The target is tail completion protein gp17 from Pseudomonadota.

Target sequence: MEEDLRALLIADAGVAAAVAARVSWGGRPQGSDLPAILLHLVARPGAHLLDGPSGLVESRVQVDCWGRTYAGAKLAARAAERALDGFGRVGSGVIGGTRFQGIFRIVSRDMSEARIVDGGDVVEQLFATSMDFSIRHQEEP

Starting binder: DDEFKEIMKKLEGIEDFKDLIEFLKENVNELDEDVKDIIKEFIKDLEDAEGDAKALEKAADEFVDKMDDIDDFEEYDFAIRILAKFLEFMEALQ

Modelled complex:
């Protein structure tokens, strides 16, 4: 599922305009690699109560959109949300080995990070918009 | 629509802030009312900034916040592309 979610985002023209191919699972972006999207699985597969006979799973993914400016981070978040929200409700919803049954945003938060160097002054400020998504999916045979 | 696809293609060829402002002025009246007002406000902010980096950054912040008011799918995508192009130029200035 993780590889296919990343592929969904990278294939989206709006996401590509905002962050190129800078979409990855985990980690923290280097300053030269911004704007970028970082994905984190918040709830592990099988921790949800939606494991029915059909193999339907609900996963929770945090999408962190980082930028050197507020607008850069927010634009990446808007592009990611446009690509993800409602995906799988129309059409096949299939990407690679994953059938997406529905994706929707739960919450959005604006954040920033200040870097401090010798002398205690802020040297660099990074901006993020963080979103949590619910992803309903199943394996393709 | 075909007209939007042609406008999007032309946007990709724009190389600086002056050309972006002229492009926006030439195309703003073709847009739905919700997007038209947002773009007109952006154009005004860009002209008022007179190249000042902080004023330009504020214009981008205001534009991205106003994107919540855009209902049309294609025009939302257009707004994404406009801002992405603008931010590309902002990085080149820095």
């Amino acid at each position: 599922m993780e590889e296919d979610l990343r592929a969904l985002l990278i294939a989206d023209a709006g996401v590509a305009a905002a962050v190129a191919a800078r979409v990855s699972w985990g980690g923290r972006p280097q300053g030269s690699d911004l704007p970028a999207i970082l994905l984190h699985l918040v709830a592990r597969p099988g921790a949800h109560l939606l494991d029915g006979p059909s193999g339907l799973v609900e996963s929770r993914v945090q999408v962190d959109c980082w930028g050197r400016t507020y607008a850069g981070a927010k634009l990446a978040a808007r592009a990611a949300e446009r690509a993800l929200d409602g995906f799988g409700r129309v059409g096949s919803g299939v990407i690679g080995g994953t059938r997406f049954q529905g994706i929707f945003r739960i919450v959005s938060r604006d954040m920033s990070e200040a870097r401090i160097v010798d002398g205690g002054d802020v040297v660099e400020q990074l901006f993020a918009t963080s979103m949590d998504f619910s992803i309903r999916h199943q394996e393709e045979p | 629509d075909d007209e939007f696809k042609e406008i999007m293609k032309k946007l990709e060829g724009i190389e600086d802030f002056k050309d972006l402002i002229e492009f926006l002025k030439e195309n703003v009246n073709e847009l739905d009312e919700d997007v038209k007002d947002i773009i007109k406000e952006f154009i005004k902010d860009l002209e008022d900034a007179e190249g000042d980096a902080k004023a330009l950054e504020k214009a981008a912040d205001e534009f991205v916040d106003k994107m919540d008011d855009i209902d049309d799918f294609e025009e939302y995508d257009f707004a994404i592309r406009i801002l992405a192009k603008f931010l590309e130029f902002m990085e080149a200035l820095q």

All structures and binding effects here come from computation, not measurement.

The first candidate changes the binder from D to E at position 61, V to I at 64, I to V at 80 and L to I at 83. Versus the running best, the starting design, it is probably a far weaker binder. Binder V64, I80 and L83 all lie against the target's L75, so even conservative replacements may spoil a shared fit.

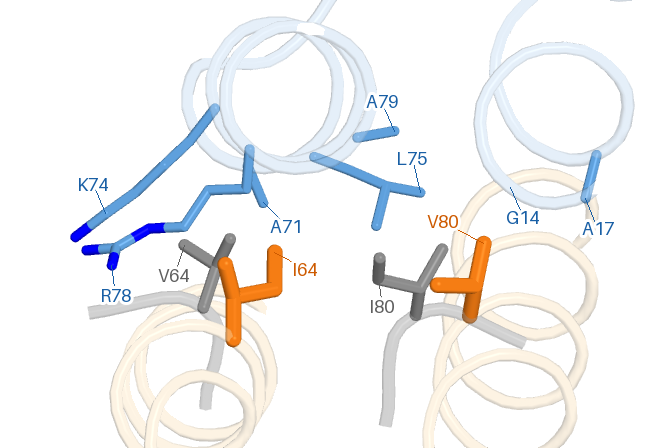
V to I at 64 and I to V at 80 near target A71 and L75, with old side chains gray, new ones orange and target residues blue. Throughout, dashed lines are the polar contacts of just the one model drawn; the text goes by what most predictions agree on, which may be fewer bonds.

Next come D to A at position 77, R to H at 81 and A to I at 84. Predicted affinity decreases sharply. Alanine cannot keep binder D77's salt bridge to target R82, and the other replacements sit by target A17. No reliable complex emerges to show which matters.

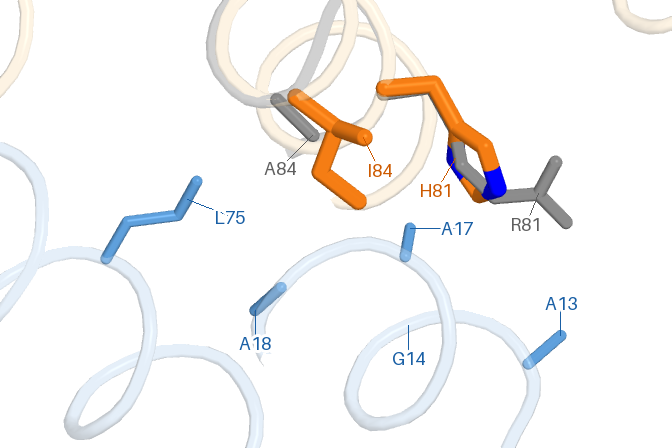
A to I at 84 and R to H at 81, overlaid on the earlier pose near target A13 and A17.

What G to K at position 13, V to I at 64, I to A at 80 and L to I at 83 produce is much weaker predicted binding. Binder G13 has no lasting target contact, so reshaping three side chains around target L75 is the likelier cause.

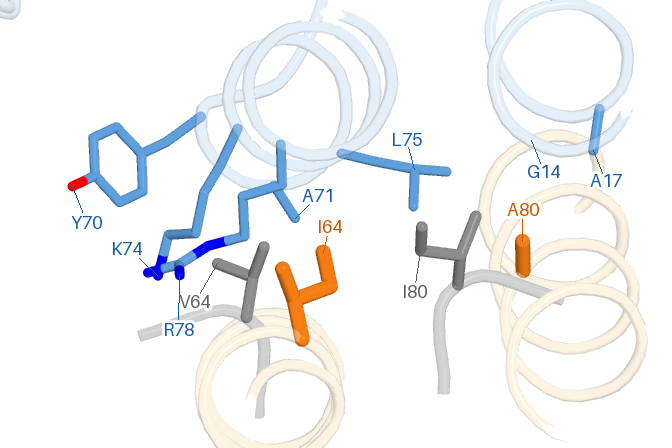
V to I at 64 and I to A at 80, with target Y70, A71 and L75.

For the candidate with A to T at position 60, D to Y at 61 and M to A at 67, binding probably deteriorates severely. Binder D61 hydrogen-bonds to the backbone of target A71, and binder M67 rests on target R78. Bulky tyrosine and short alanine may fail to reproduce these contacts.

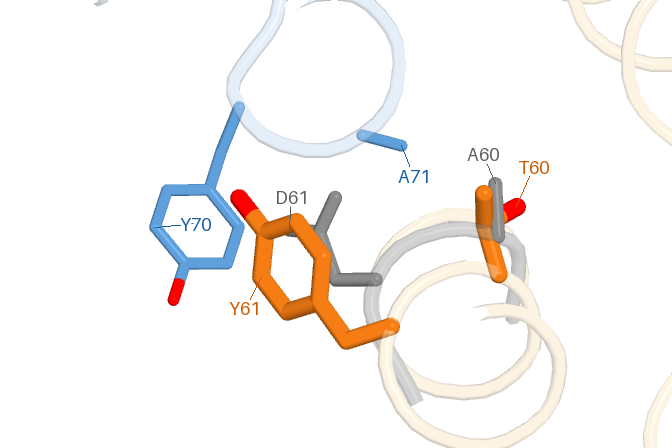
D to Y at 61 and A to T at 60, beside target Y70 and A71.

With A to E at position 60, L to D at 83 and L to Y at 87 introduced, modelled affinity falls steeply. The original leucines cover target L75 and A71. Placing carboxylates by this nonpolar patch is plausibly costly, as they would shed water without gaining a partner.

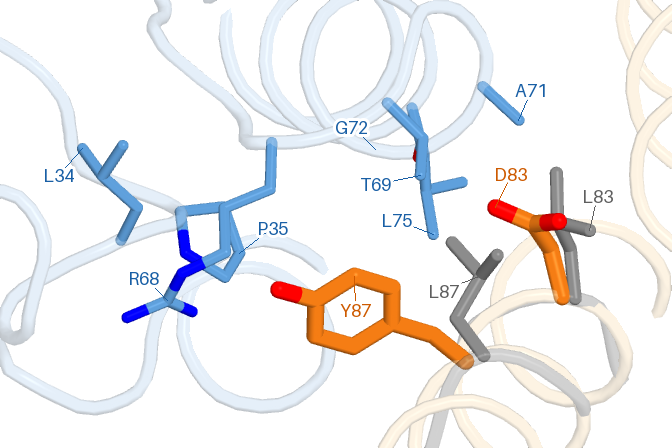
L to Y at 87 and L to D at 83, superimposed on the earlier pose near target A71 and L75.

Another candidate has D to R at position 61, I to V at 80 and A to N at 84. Versus the running best, it is probably much the weaker binder. Arginine cannot accept aspartate's hydrogen bond from target A71, valine offers target L75 less surface, and asparagine brings a polar group toward target A17. Any of these could contribute.

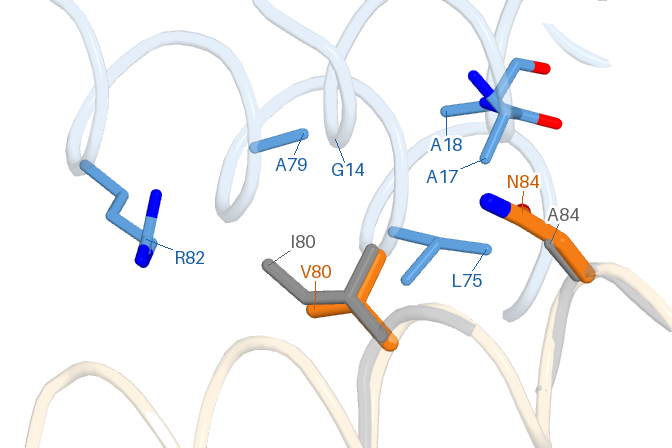
I to V at 80 and A to N at 84, placed on the earlier pose by target A17 and L75.

After Y to W at position 76, D to A at 77 and L to V at 83, computed affinity decreases greatly. Binder Y76 leans on target R78 and R82, binder D77 pairs with that R82, and binder L83 meets target L75. The candidate has no dependable placement, leaving the cause unresolved.

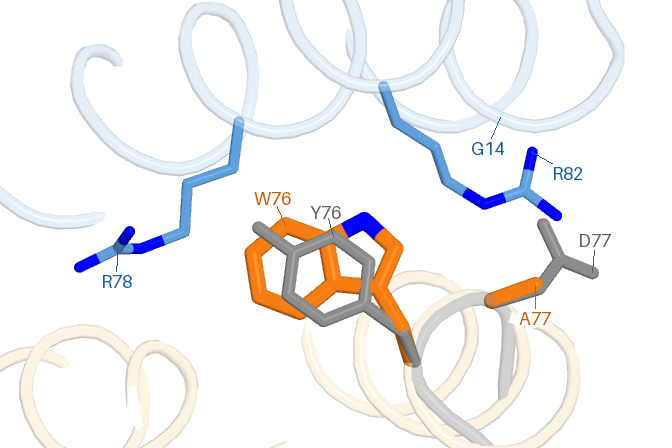
Y to W at 76 and D to A at 77, overlaid on the earlier pose by target R78 and R82.

What E to H at position 57, D to G at 77 and L to W at 87 produce is far weaker modelled binding. Glycine may loosen the binder's fifth helix, and tryptophan may be too large where leucine meets target A71.

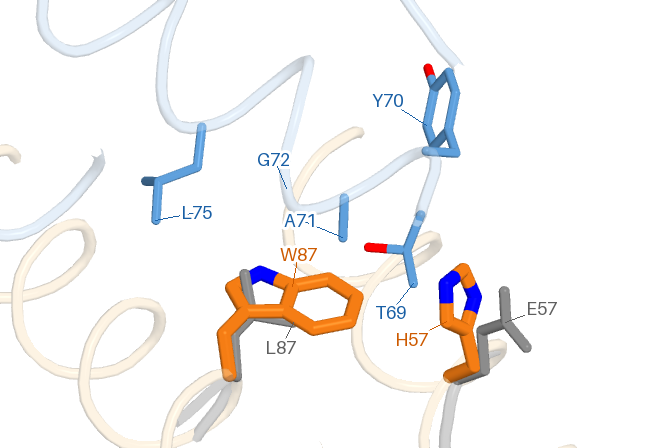
L to W at 87 and E to H at 57, set on the earlier pose near target T69 and A71.

With M to A at position 67, R to A at 81 and L to Y at 83, binding probably deteriorates drastically. Binder R81 only grazes target A13 and A17, so suspicion falls more on losing methionine against target R78 or crowding target L75 with a ring. The starting design remains the running best.

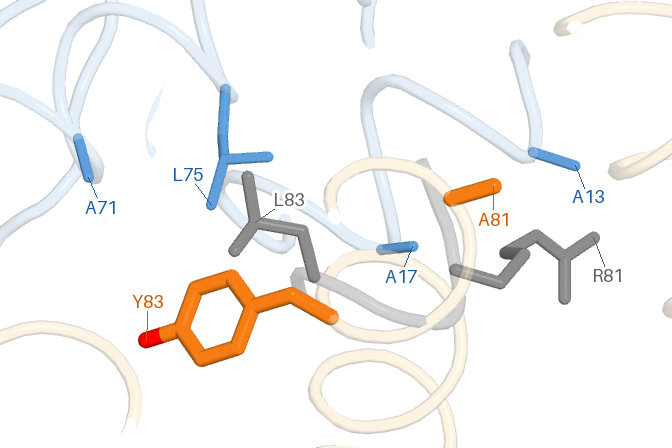
L to Y at 83 and R to A at 81, with target A13, A17 and L75.

With F to S at position 73, Y to W at 76 and I to A at 80 introduced, predicted affinity rises. Where tyrosine reaches target R78 and R82, tryptophan also covers L75 and A79, while binder S73 and A80 make only slight contact. Binder M67 shifts from target R78 to L75, and binder D77 gives up its salt bridge. Tryptophan also appears in an earlier, losing candidate that keeps I80, so alanine may make room for it, though nothing isolates this. All three replacements carry forward.

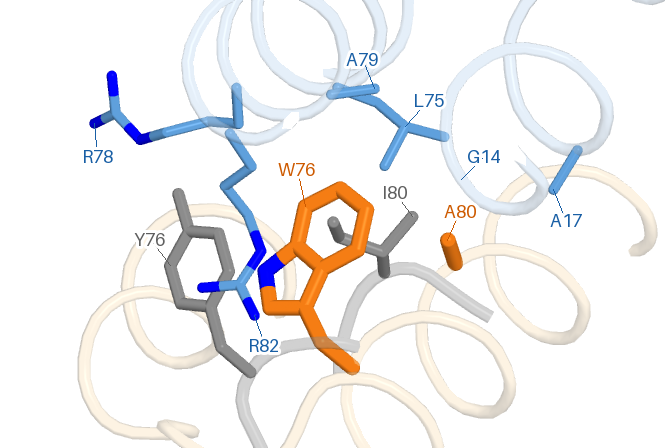
Y to W at 76 and I to A at 80, with target L75, R78, A79 and R82.

The next candidate takes A to M at position 60, D to L at 65, W to Q at 76 and A to I at 80. Versus the running best, it is probably the weaker binder by far. Glutamine lacks the broad ring that spans the target's helix, and leucine cannot form binder D65's hydrogen bond to target Y70. Either loss may matter.

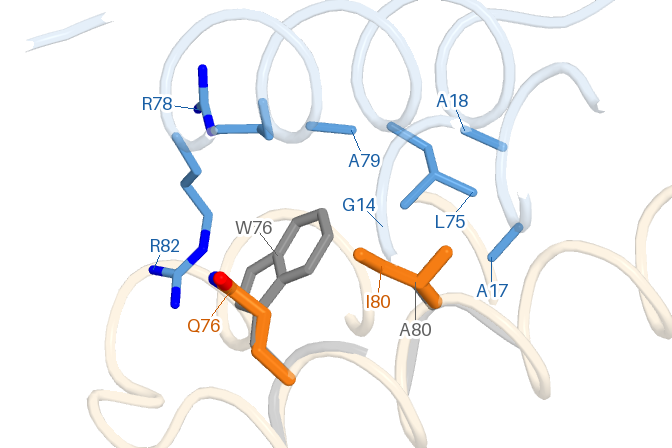
W to Q at 76 and A to I at 80, overlaid on the earlier pose near target L75 and R82.

Given V to D at position 64, A to F at 84 and L to H at 87, expected affinity decreases steeply. Binder V64 nestles among target Y70, A71, K74 and L75, where aspartate would likely bury a charge. The two new rings may share the blame.

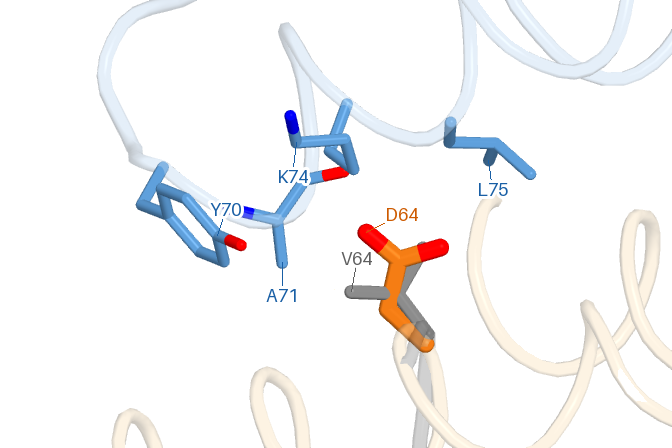
V to D at 64, superimposed on the earlier pose among target Y70, A71, K74 and L75.

What F to L at position 4, K to E at 40, D to L at 77 and A to I at 84 produce is tighter predicted binding. Alanine merely brushes target A17 and L75, whereas isoleucine settles against A18 and L75. Binder L83 also gains target A71. Leucine at 77 keeps contact with target A13 but loses a hydrogen bond to the backbone of target G14. Binder positions 4 and 40 make no steady target contact, so fuller nonpolar packing is the likeliest explanation. It may depend on context, since I84 also occurs in an earlier losing candidate. All four replacements join the running best.

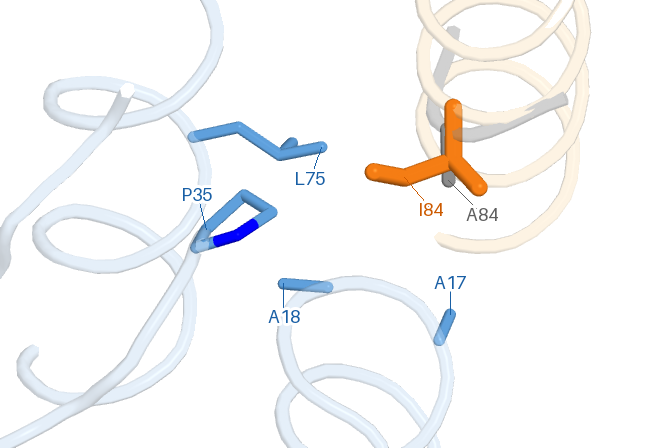
A to I at 84, with target A17, A18, P35 and L75.

For E to G at position 57, L to A at 77 and L to V at 83, binding probably persists about unchanged. Alanine still meets target A13, and valine keeps target L75 but not A71. Binder D61 and R81 gain hydrogen bonds to the target's backbone, perhaps offsetting the contacts that binder V64 and D65 lose with target Y70. The replacements are not kept.

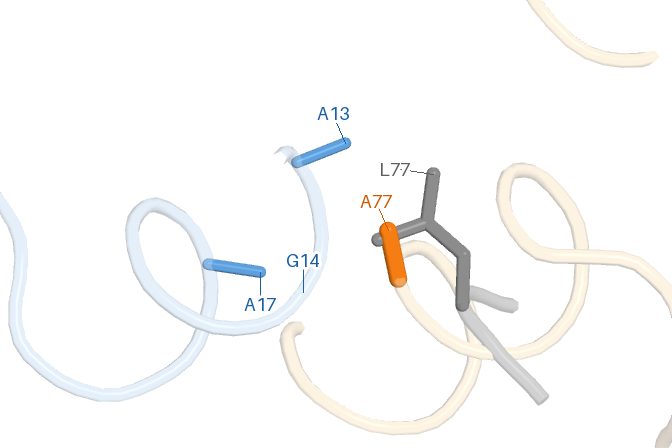
L to A at 77, beside target A13, G14 and A17.

With D to P at position 61, D to Y at 65, I to L at 70 and E to D at 91 introduced, computed affinity falls. Proline still touches target Y70, and the bonds from binder positions 70 and 91 to target R82 and R68 survive. Binder Y65, however, loses aspartate's hydrogen bond and packing with target Y70, and binder V64 leaves that ring too, which may explain the decline. The running best stands.

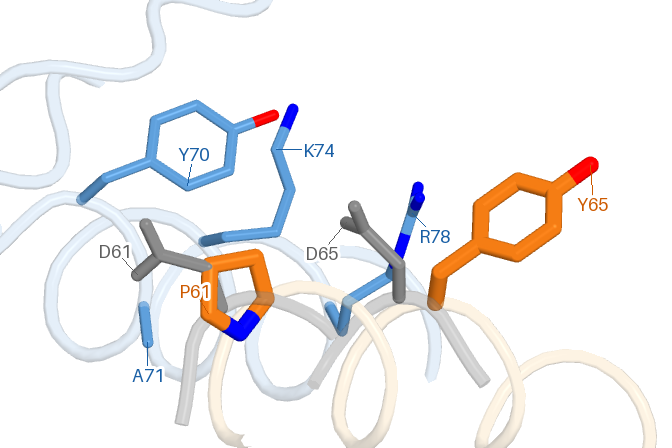
D to P at 61 and D to Y at 65, with target Y70 and R78.

A further candidate carries A to M at position 60, V to W at 64 and L to I at 77. Versus the running best, it is probably a much weaker binder. No trustworthy complex is predicted, but tryptophan plausibly overfills valine's site, with methionine adding bulk by target A71.

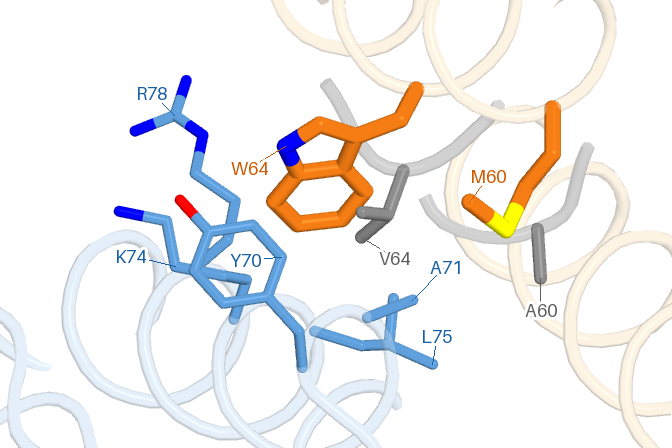
V to W at 64 and A to M at 60, with target Y70, A71, K74 and L75.

The best design overall, predicted to bind far better than the start, carries L4, E40, S73, W76, L77, A80 and I84: DDELKEIMKKLEGIEDFKDLIEFLKENVNELDEDVKDIIEEFIKDLEDAEGDAKALEKAADEFVDKMDDIDDSEEWLFAARILIKFLEFMEALQ

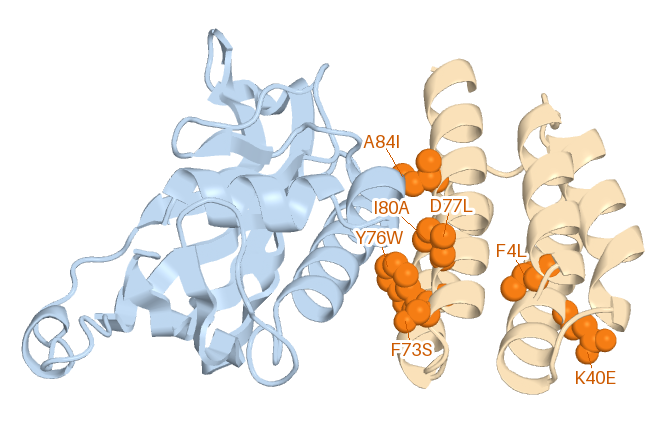
The final complex, with the target pale blue, the binder pale orange and side chains that differ from the start as orange spheres.

The predictions favor close nonpolar packing around target A71 and L75, supplied by binder V64, M67, L83, I84 and L87. They also favor a broad ring at binder position 76, spanning target L75, R78, A79 and R82, together with a small residue at binder position 80. Polar contacts line the edge: binder D65 bonds to target Y70, binder D68 and E91 pair with target R78 and R68, and the binder's backbone at 70 and 71 holds target R82. Binder position 77 appears not to need a charge.

They disfavor candidates that put charge or large rings at binder positions 64 and 83, put rings at 87, or give up D61, D65 or M67. Because every candidate combines replacements, these preferences for single positions remain inferences.